The target is the polyisoprenoid-binding protein YceI, from Alphaproteobacteria.

Here is its sequence: MMKRLTAAALLFAAPPAHAADAPSWDVDPEASRVGFVAEQSGSPVPGEFTAFDASIAFDRDAPDAGRVDVEIEIASVDAGSAERDDTITSEQLFHAEKHPTARFVADDFTHKDGKRYVAHGELTMRGQTHPVDLPFTLAVTRRDATLKAVAEGTVTVKRLRWGIGQGVWRNTGMVPNEVDIEIRIVATRPAGD

And here is the starting minibinder: MSEYLKEKLEELAEEFGAELVKYAAEVYIEEYAEELKNASEETVDKIVEEMIESMTEYLKFKQ

Modelled complex:
Amino acid sequence: MMKRLTAAALLFAAPPAHAADAPSWDVDPEASRVGFVAEQSGSPVPGEFTAFDASIAFDRDAPDAGRVDVEIEIASVDAGSAERDDTITSEQLFHAEKHPTARFVADDFTHKDGKRYVAHGELTMRGQTHPVDLPFTLAVTRRDATLKAVAEGTVTVKRLRWGIGQGVWRNTGMVPNEVDIEIRIVATRPAGD
Amino acid sequence: MSEYLKEKLEELAEEFGAELVKYAAEVYIEEYAEELKNASEETVDKIVEEMIESMTEYLKFKQ
């Protein structure tokens, strides 16, 4: 009575590995901010979105393997008053009832120099998707077994490309087309050494 | 531009302010240029109603 087990099928059944995905980061929403600055009659109108979900995979040594997927709840806007927030979410601007989220997705990154990078992504707002290059700085520090990353960036967009401004809002004399998007993302991961 | 539309815009300027009405009229006259050729009062009233709705939302933002 002899049982013969063939182990040869177990040796190398795996397909060829492609490049490993970049490590994932745990985003700290309380330390992070997704904001904007519009202008009205020459005065800045700052705001932020307080609810967003960010999925980030990034490695400074392999930025071309990075991925970012950020989804923002438009109804979470805080622009300093209930009246402004209601207007921002209204049909003539974000139309949040029909388009409840904005989304930025990037999987193509350029390292400029030092701490400077550019995310080459696509921004969806109000149901319209357009390419956006987001320049950012990235600082990574280590505390014990934890790596902490702080990414900061600003990009100017032309809101009317996304239809954010119907009716009177199409006239850029009162509210310019240009809006600054300001981000700060704080995230951690295990150091893995 | 019809005399009726001009009269309506003057009434709006008293309520909403001349600057806001000027900006709104620039947009709506351009958008509805074909409809405004020999427009009836009913057509003008419809366009003015859309302007009122948009200007009302704009004033909320100014707060």
């Amino acid at each position: 009575m002899m049982k013969r087990l063939t182990a040869a099928a177990l040796l190398f059944a795996a397909p060829p590995a492609h490049a490993a995905d970049a490590p994932s980061w745990d985003v700290d929403p309380e330390a992070s901010r997704v904001g904007f600055v519009a202008e009205q009659s020459g005065s800045p109108v700052p705001g932020e979105f307080t609810a967003f979900d960010a999925s980030i995979a990034f490695d400074r040594d392999a930025p071309d393997a990075g991925r970012v997927d950020v989804e923002i709840e438009i109804a979470s806007v805080d622009a300093g008053s209930a009246e402004r927030d209601d207007t921002i979410t209204s049909e003539q601007l974000f139309h949040a009832e029909k388009h409840p989220t904005a989304r930025f997705v990037a999987d193509d990154f350029t390292h400029k120099d030092g701490k400077r990078y550019v995310a080459h992504g696509e921004l969806t707002m109000r149901g319209q998707t357009h390419p956006v290059d987001l320049p950012f700085t990235l600082a990574v520090t280590r505390r014990d077994a934890t790596l902490k990353a702080v990414a900061e960036g600003t990009v100017t967009v032309k809101r009317l490309r996304w239809g954010i401004g119907q009716g009177v809002w199409r006239n850029t004399g009162m509210v310019p087309n240009e809006v600054d998007i300001e981000i700060r993302i704080v995230a951690t991961r295990p150091a893995g050494d | 531009m019809s005399e009726y539309l001009k009269e309506k815009l003057e009434e709006l300027a008293e309520e909403f302010g001349a600057e806001l009405v000027k900006y709104a009229a620039e947009v709506y006259i351009e958008e509805y240029a074909e409809e405004l050729k020999n427009a009836s009062e009913e057509t003008v009233d419809k366009i003015v109603e859309e302007m009122i709705e948009s200007m009302t939302e704009y004033l909320k933002f100014k707060q």

All structures here are computed, and every statement about binding is a prediction drawn from them, not a measurement.

We begin by modifying the binder through V27M+Y28F, and its predicted affinity falls sharply. In the starting design, our template, both positions lie on helix 2. V27 rests against the target's G167, R170 and N171, and Y28 also leans on G167. The mutations lengthen one side chain and take the hydroxyl off the other, and the variant has no reliable bound pose. This round cannot tell us which change is responsible.

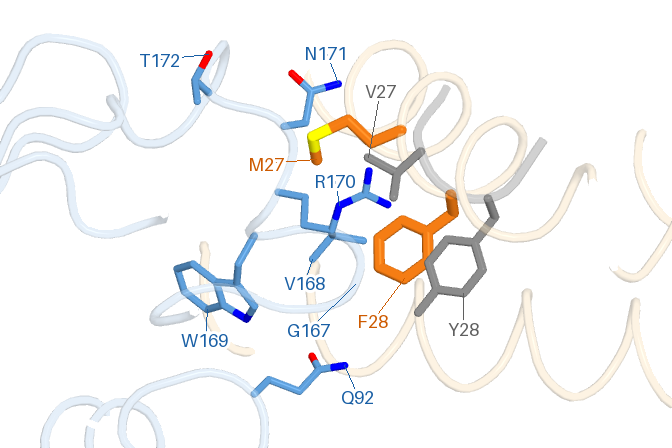
V27M+Y28F is overlaid on the template's pose near target G167, R170 and N171, with old side chains in gray, new ones in orange and target residues in blue. Throughout, dashed lines are the polar contacts of just the one model drawn; the discussion ignores those that don't recur across predictions.

Next we examine binding for Y23Q, and the result is a large predicted loss relative to the template. The binder's Y23, on helix 2, lies across N171, G173 and M174 of a target loop and makes a backbone hydrogen bond with N171. With glutamine, the binder's placement becomes uncertain. Since glutamine has the same backbone, the likely cost is the missing aromatic surface.

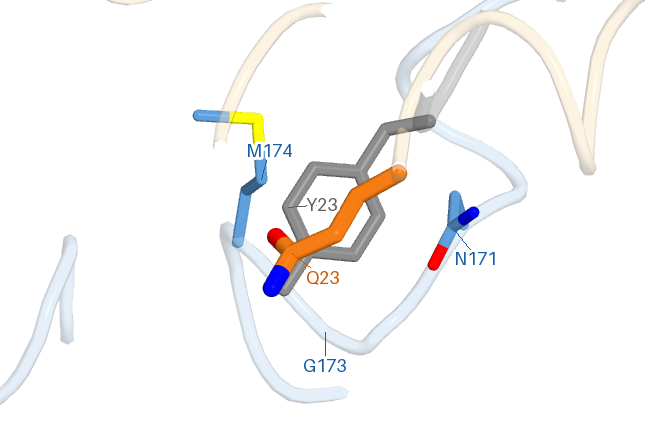
Y23Q is laid onto the template's pose beside target N171, G173 and M174.

For Y23Q+E57M, the computed change in binding is a decrease. The added mutation is on helix 3, where E57 makes a backbone hydrogen bond with the target's T87. Again there is no trustworthy pose to inspect. The loss is milder than with Y23Q alone, which hints that methionine at 57 offsets some of the damage, but we keep our template.

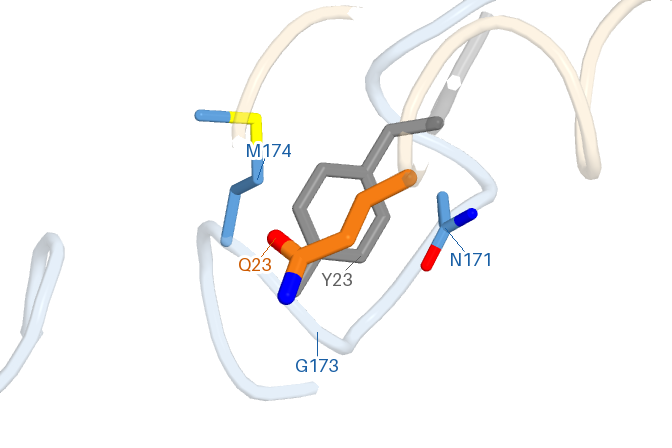
The Y23Q mutation of this pair is overlaid on the template's pose, with target N171, G173 and M174.

With A24V, the modelled complex seems more loosely bound. The binder's A24, on helix 2, sets its methyl group against the target's V168, and the valine variant cannot be placed with confidence. Valine branches close to the backbone and suits a helix less well than alanine, so it may crowd this close approach or unsettle the helix.

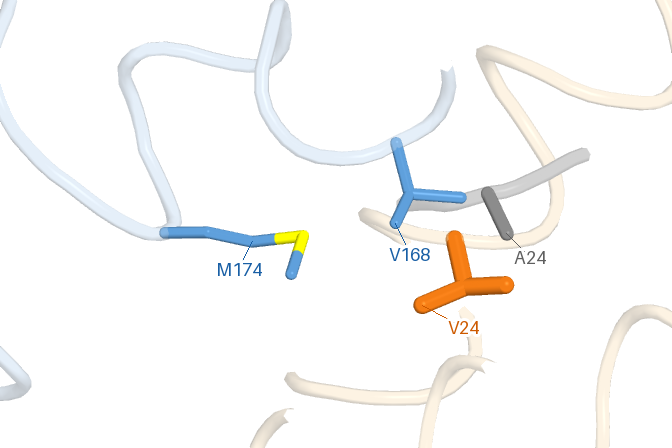
A24V is shown with the target's V168 and M174.

After Y58R, the binder is expected to show a large loss in affinity. On helix 3, Y58 hydrogen bonds to the target's Q40 and presses against its W169 and M174. Arginine leaves no dependable pose. It can donate hydrogen bonds too, but it brings a positive charge, which is probably costly beside those nonpolar side chains.

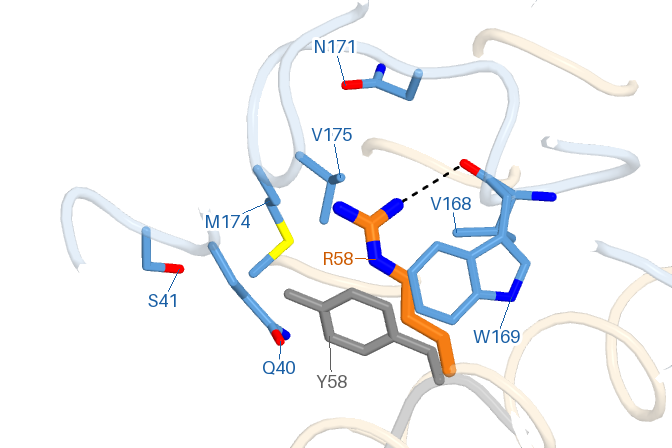
Y58R appears among the target's Q40, W169 and M174.

Through Y58M we alter the same position, and predicted affinity rises sharply. Methionine gives up the hydrogen bond to target Q40, keeps the contacts with W169 and M174, and adds V168. Elsewhere, binder E19 now meets target M174, and binder F61 reaches target V175. A flexible, uncharged side chain seems to fit this greasy patch better than either tyrosine or arginine. This variant becomes the template.

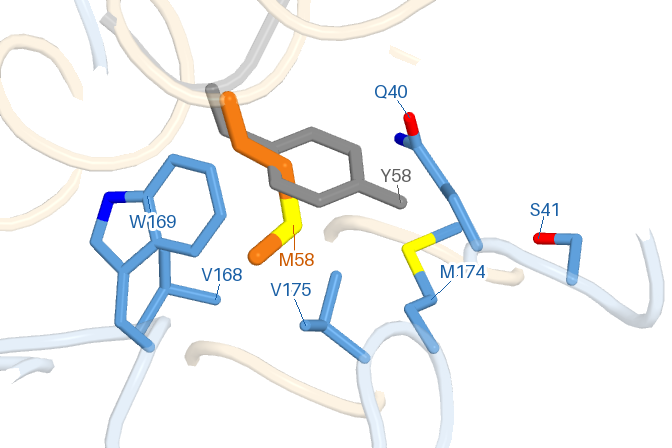
Y58M is drawn with target Q40, V168, W169, M174 and V175.

When we examine binding for E19I, the prediction is rough parity with the template. The binder's E19, on helix 2, lies against the target's M174, whereas isoleucine only grazes it. A more hydrophobic residue presumably offers little if it hardly reaches its partner, and E19 stays.

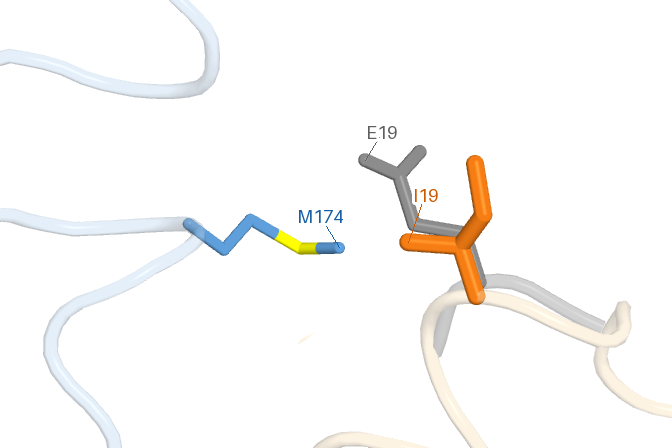
E19I is shown next to the target's M174.

For L20W, the predicted change in binding is a steep decrease. L20, the next residue along helix 2, also touches the target's M174. With tryptophan, no convincing bound arrangement emerges. Both side chains are hydrophobic, so the likely problem is the bulk of a rigid double ring in a space that accommodates leucine.

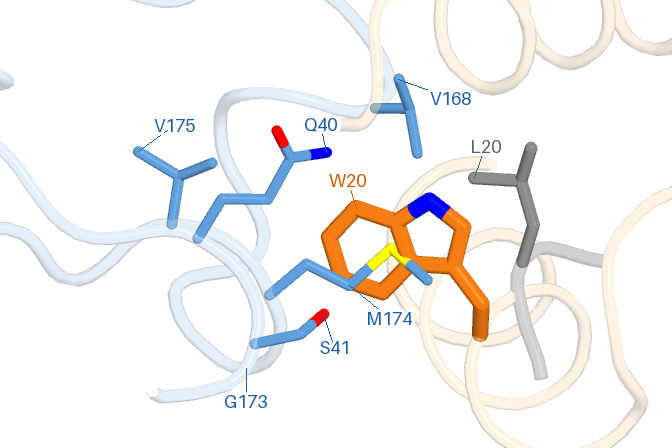
L20W is superimposed on the template's pose near target V168, G173, M174 and V175.

With S54W+E57L, the computed complex seems far more loosely bound. On helix 3, S54 hydrogen bonds to the target's Q92 and to the backbone of its V168, while nestling against that valine. A turn away, binder E57 has its backbone bond with target T87. The variant's pose is too uncertain to read. Tryptophan is a poor substitute for a small, closely held hydroxyl, though this pair alone cannot assign the blame.

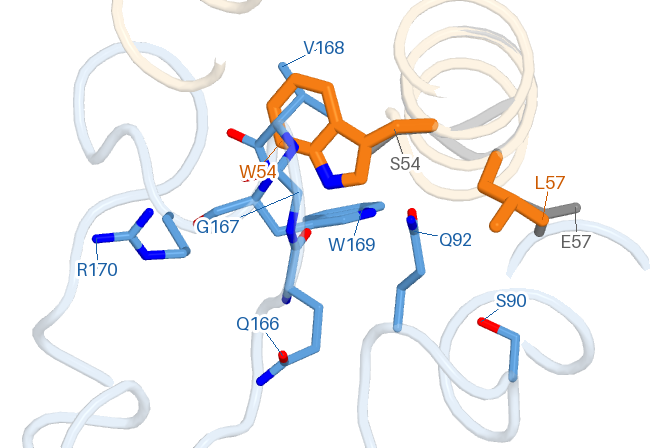
S54W+E57L is laid onto the template's pose beside target S90, Q92, V168 and W169.

After E57L alone, the binder is predicted to gain affinity over the template. Where glutamate offered a backbone hydrogen bond, leucine settles against the target's T87, S90 and Q92. Binder M58 and K62 also gain backbone hydrogen bonds with target Q40, and M58 reaches target V175. Even polar residues have carbon surfaces to pack against, which may explain why both leucine and methionine appear helpful at 57. We carry E57L into the template, and S54W now looks like the cause of the previous round's loss.

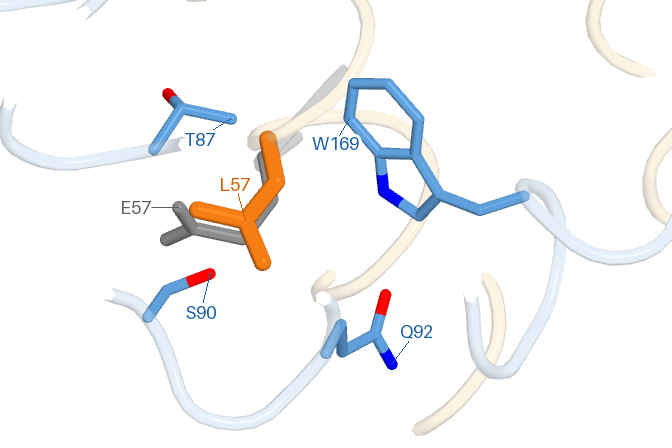
E57L is shown with the target's T87, S90, Q92 and W169.

We now modify the binder through K62L, and its computed affinity drops a long way. Near the end of helix 3, K62 lies along the target's Q40 and forms a backbone hydrogen bond with it. Leucine touches target M174 instead, and the binder shifts. On helix 2, L20 loses target M174 and A24 loses target V168, while V27 and Y28 respectively pick up those partners. Binder Y23 trades its backbone bond with target N171 for a different hydrogen bond to it. The rearranged interface apparently fits less well, despite its new contacts.

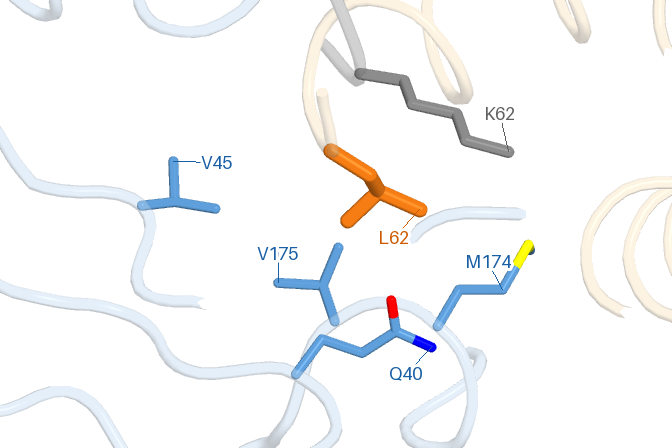
K62L appears with target Q40, V45, M174 and V175.

Examining binding for K60F+F61L, we find a large predicted loss. Both sit on helix 3, where K60 only brushes the target's E83, R84 and T87. F61, however, is surrounded by target Q40, V45, T87, I88, W169 and V175, and has a backbone hydrogen bond with R84. The variant finds no reliable pose. Leucine plausibly underfills the ring's pocket, although the new phenylalanine at 60 could also contribute.

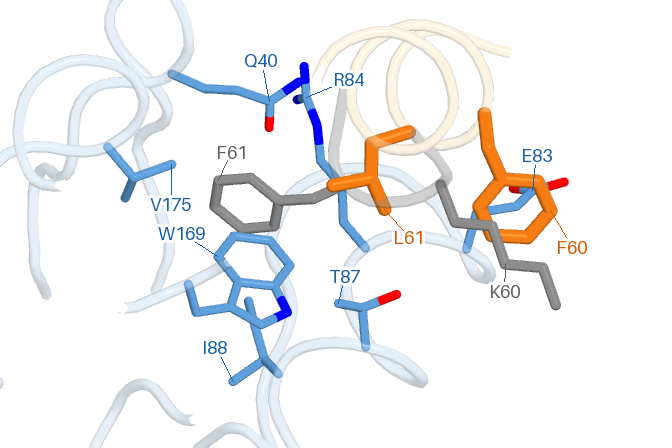
K60F+F61L is drawn among target Q40, E83, R84, T87, I88 and W169.

For Y28F, the computed change in binding is essentially none. Either ring on helix 2 rests on the target's G167, so the hydroxyl seems dispensable. A backbone hydrogen bond appears between binder Q63 and target S81 without evident benefit, and the template keeps Y28. This points to V27M as the trouble in our first round, though the template has changed since then.

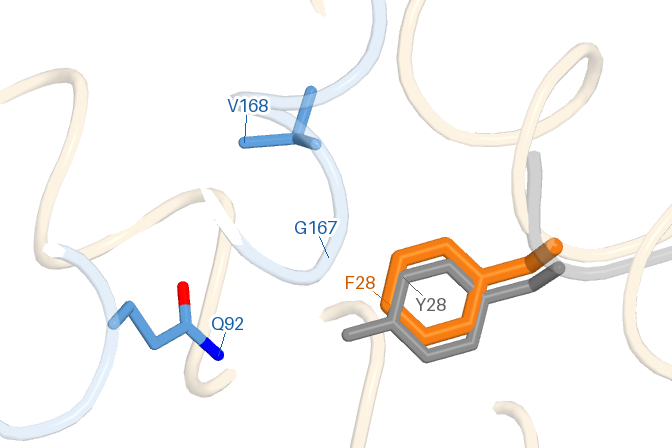
Y28F is shown beside the target's Q92, G167 and V168.

With E50K+K62M, the modelled complex seems more tightly bound. Position 50, on helix 3, has no consistent target contact before or after its charge is reversed. M62 loses lysine's backbone bond with target Q40 but still lies against that residue, and it adds target M174. Meanwhile, binder L57 stops packing against target T87, and binder M58 loses its backbone bond with Q40. Methionine may help by spanning Q40 and M174, where leucine reached only M174, but we cannot separate its effect from that of E50K. Both mutations enter the template.

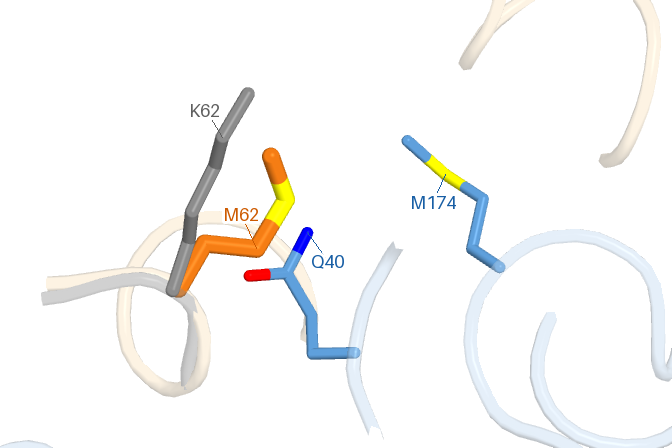
The K62M mutation of this pair is drawn with target Q40 and M174.

After V27L, the binder is expected to have far less affinity than the template. On helix 2, V27 touches the target's R170 and N171. Leucine keeps both and adds target V168, while binder M58 loses target V175. These modest changes do not readily explain so large a drop. Perhaps a longer side chain here nudges the binder out of register, which would also fit the round containing V27M.

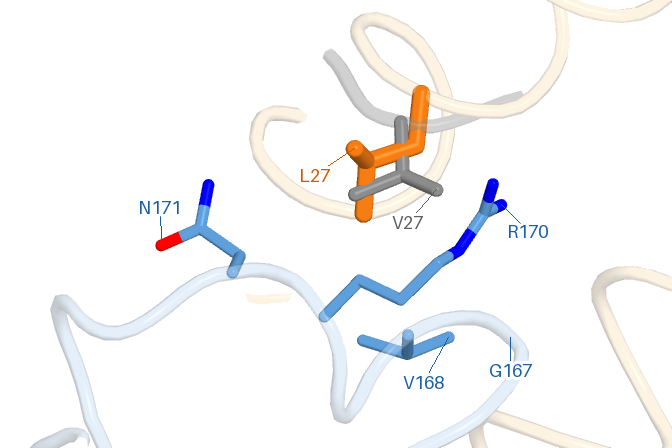
V27L appears with the target's G167, V168, R170 and N171.

Through S54Q+F61Q we change helix 3 at two sites, and predicted affinity falls steeply. The variant cannot be positioned reliably, so we reason from the template. Glutamine at 54 may be too long to reproduce serine's hydrogen bonds with target Q92 and V168. At 61, it puts a polar amide where a ring lay among target V45, I88, W169 and V175. Either could account for the loss, and neither is kept.

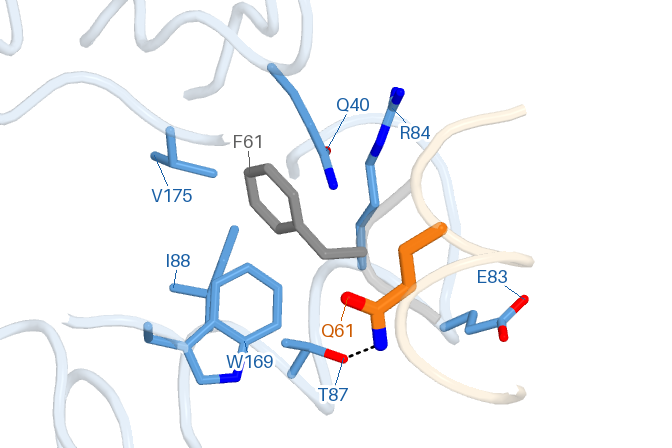
The F61Q mutation of this pair is shown among target Q40, R84, T87, I88, W169 and V175.

The best design overall carries E50K+E57L+Y58M+K62M. Its interface is modelled with confidence, and it is predicted to bind far better than the starting design.

Here is its sequence: MSEYLKEKLEELAEEFGAELVKYAAEVYIEEYAEELKNASEETVDKIVEKMIESMTLMLKFMQ

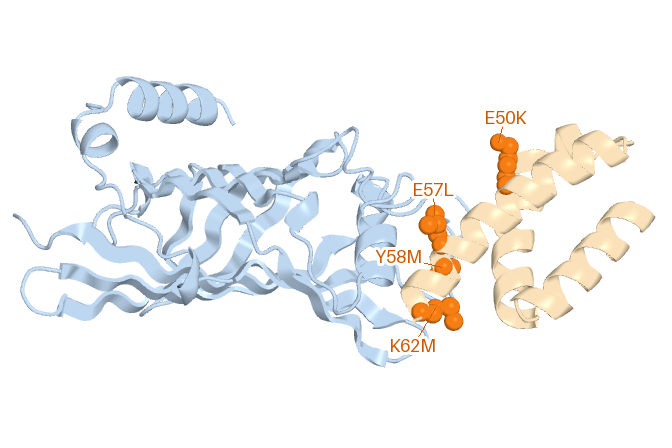
The whole final complex is shown with the target in pale blue, the binder in pale orange and the side chains of E50K+E57L+Y58M+K62M as orange spheres.

So what does this target want from a binder? On helix 3, the predictions favor nonpolar side chains of suitable shape. The clearest cases are methionine at 58, against target V168, W169 and V175, and leucine at 57, against target S90 and Q92. They also favor keeping a small hydrogen-bonding serine at 54 and an aromatic ring at 61, and adding methionine at 62 together with lysine at 50, though that evidence comes from paired mutations.

On helix 2, the predictions favor keeping tyrosine at 23 over the target's loop, leucine at 20 against target M174, and compact alanine and valine at 24 and 27. Either tyrosine or phenylalanine serves at 28, and isoleucine at 19 adds nothing. Binder E26 hydrogen bonds to target N171 and binder E31 forms a salt bridge with target R170, but no round tests them.

The changes to avoid, on these predictions, are extra bulk at 20, 24, 27 and 54, loss of the ring at 23 and probably at 61, arginine at 58, and leucine at 62. Added hydrophobicity appears to help only where the side chain also fits.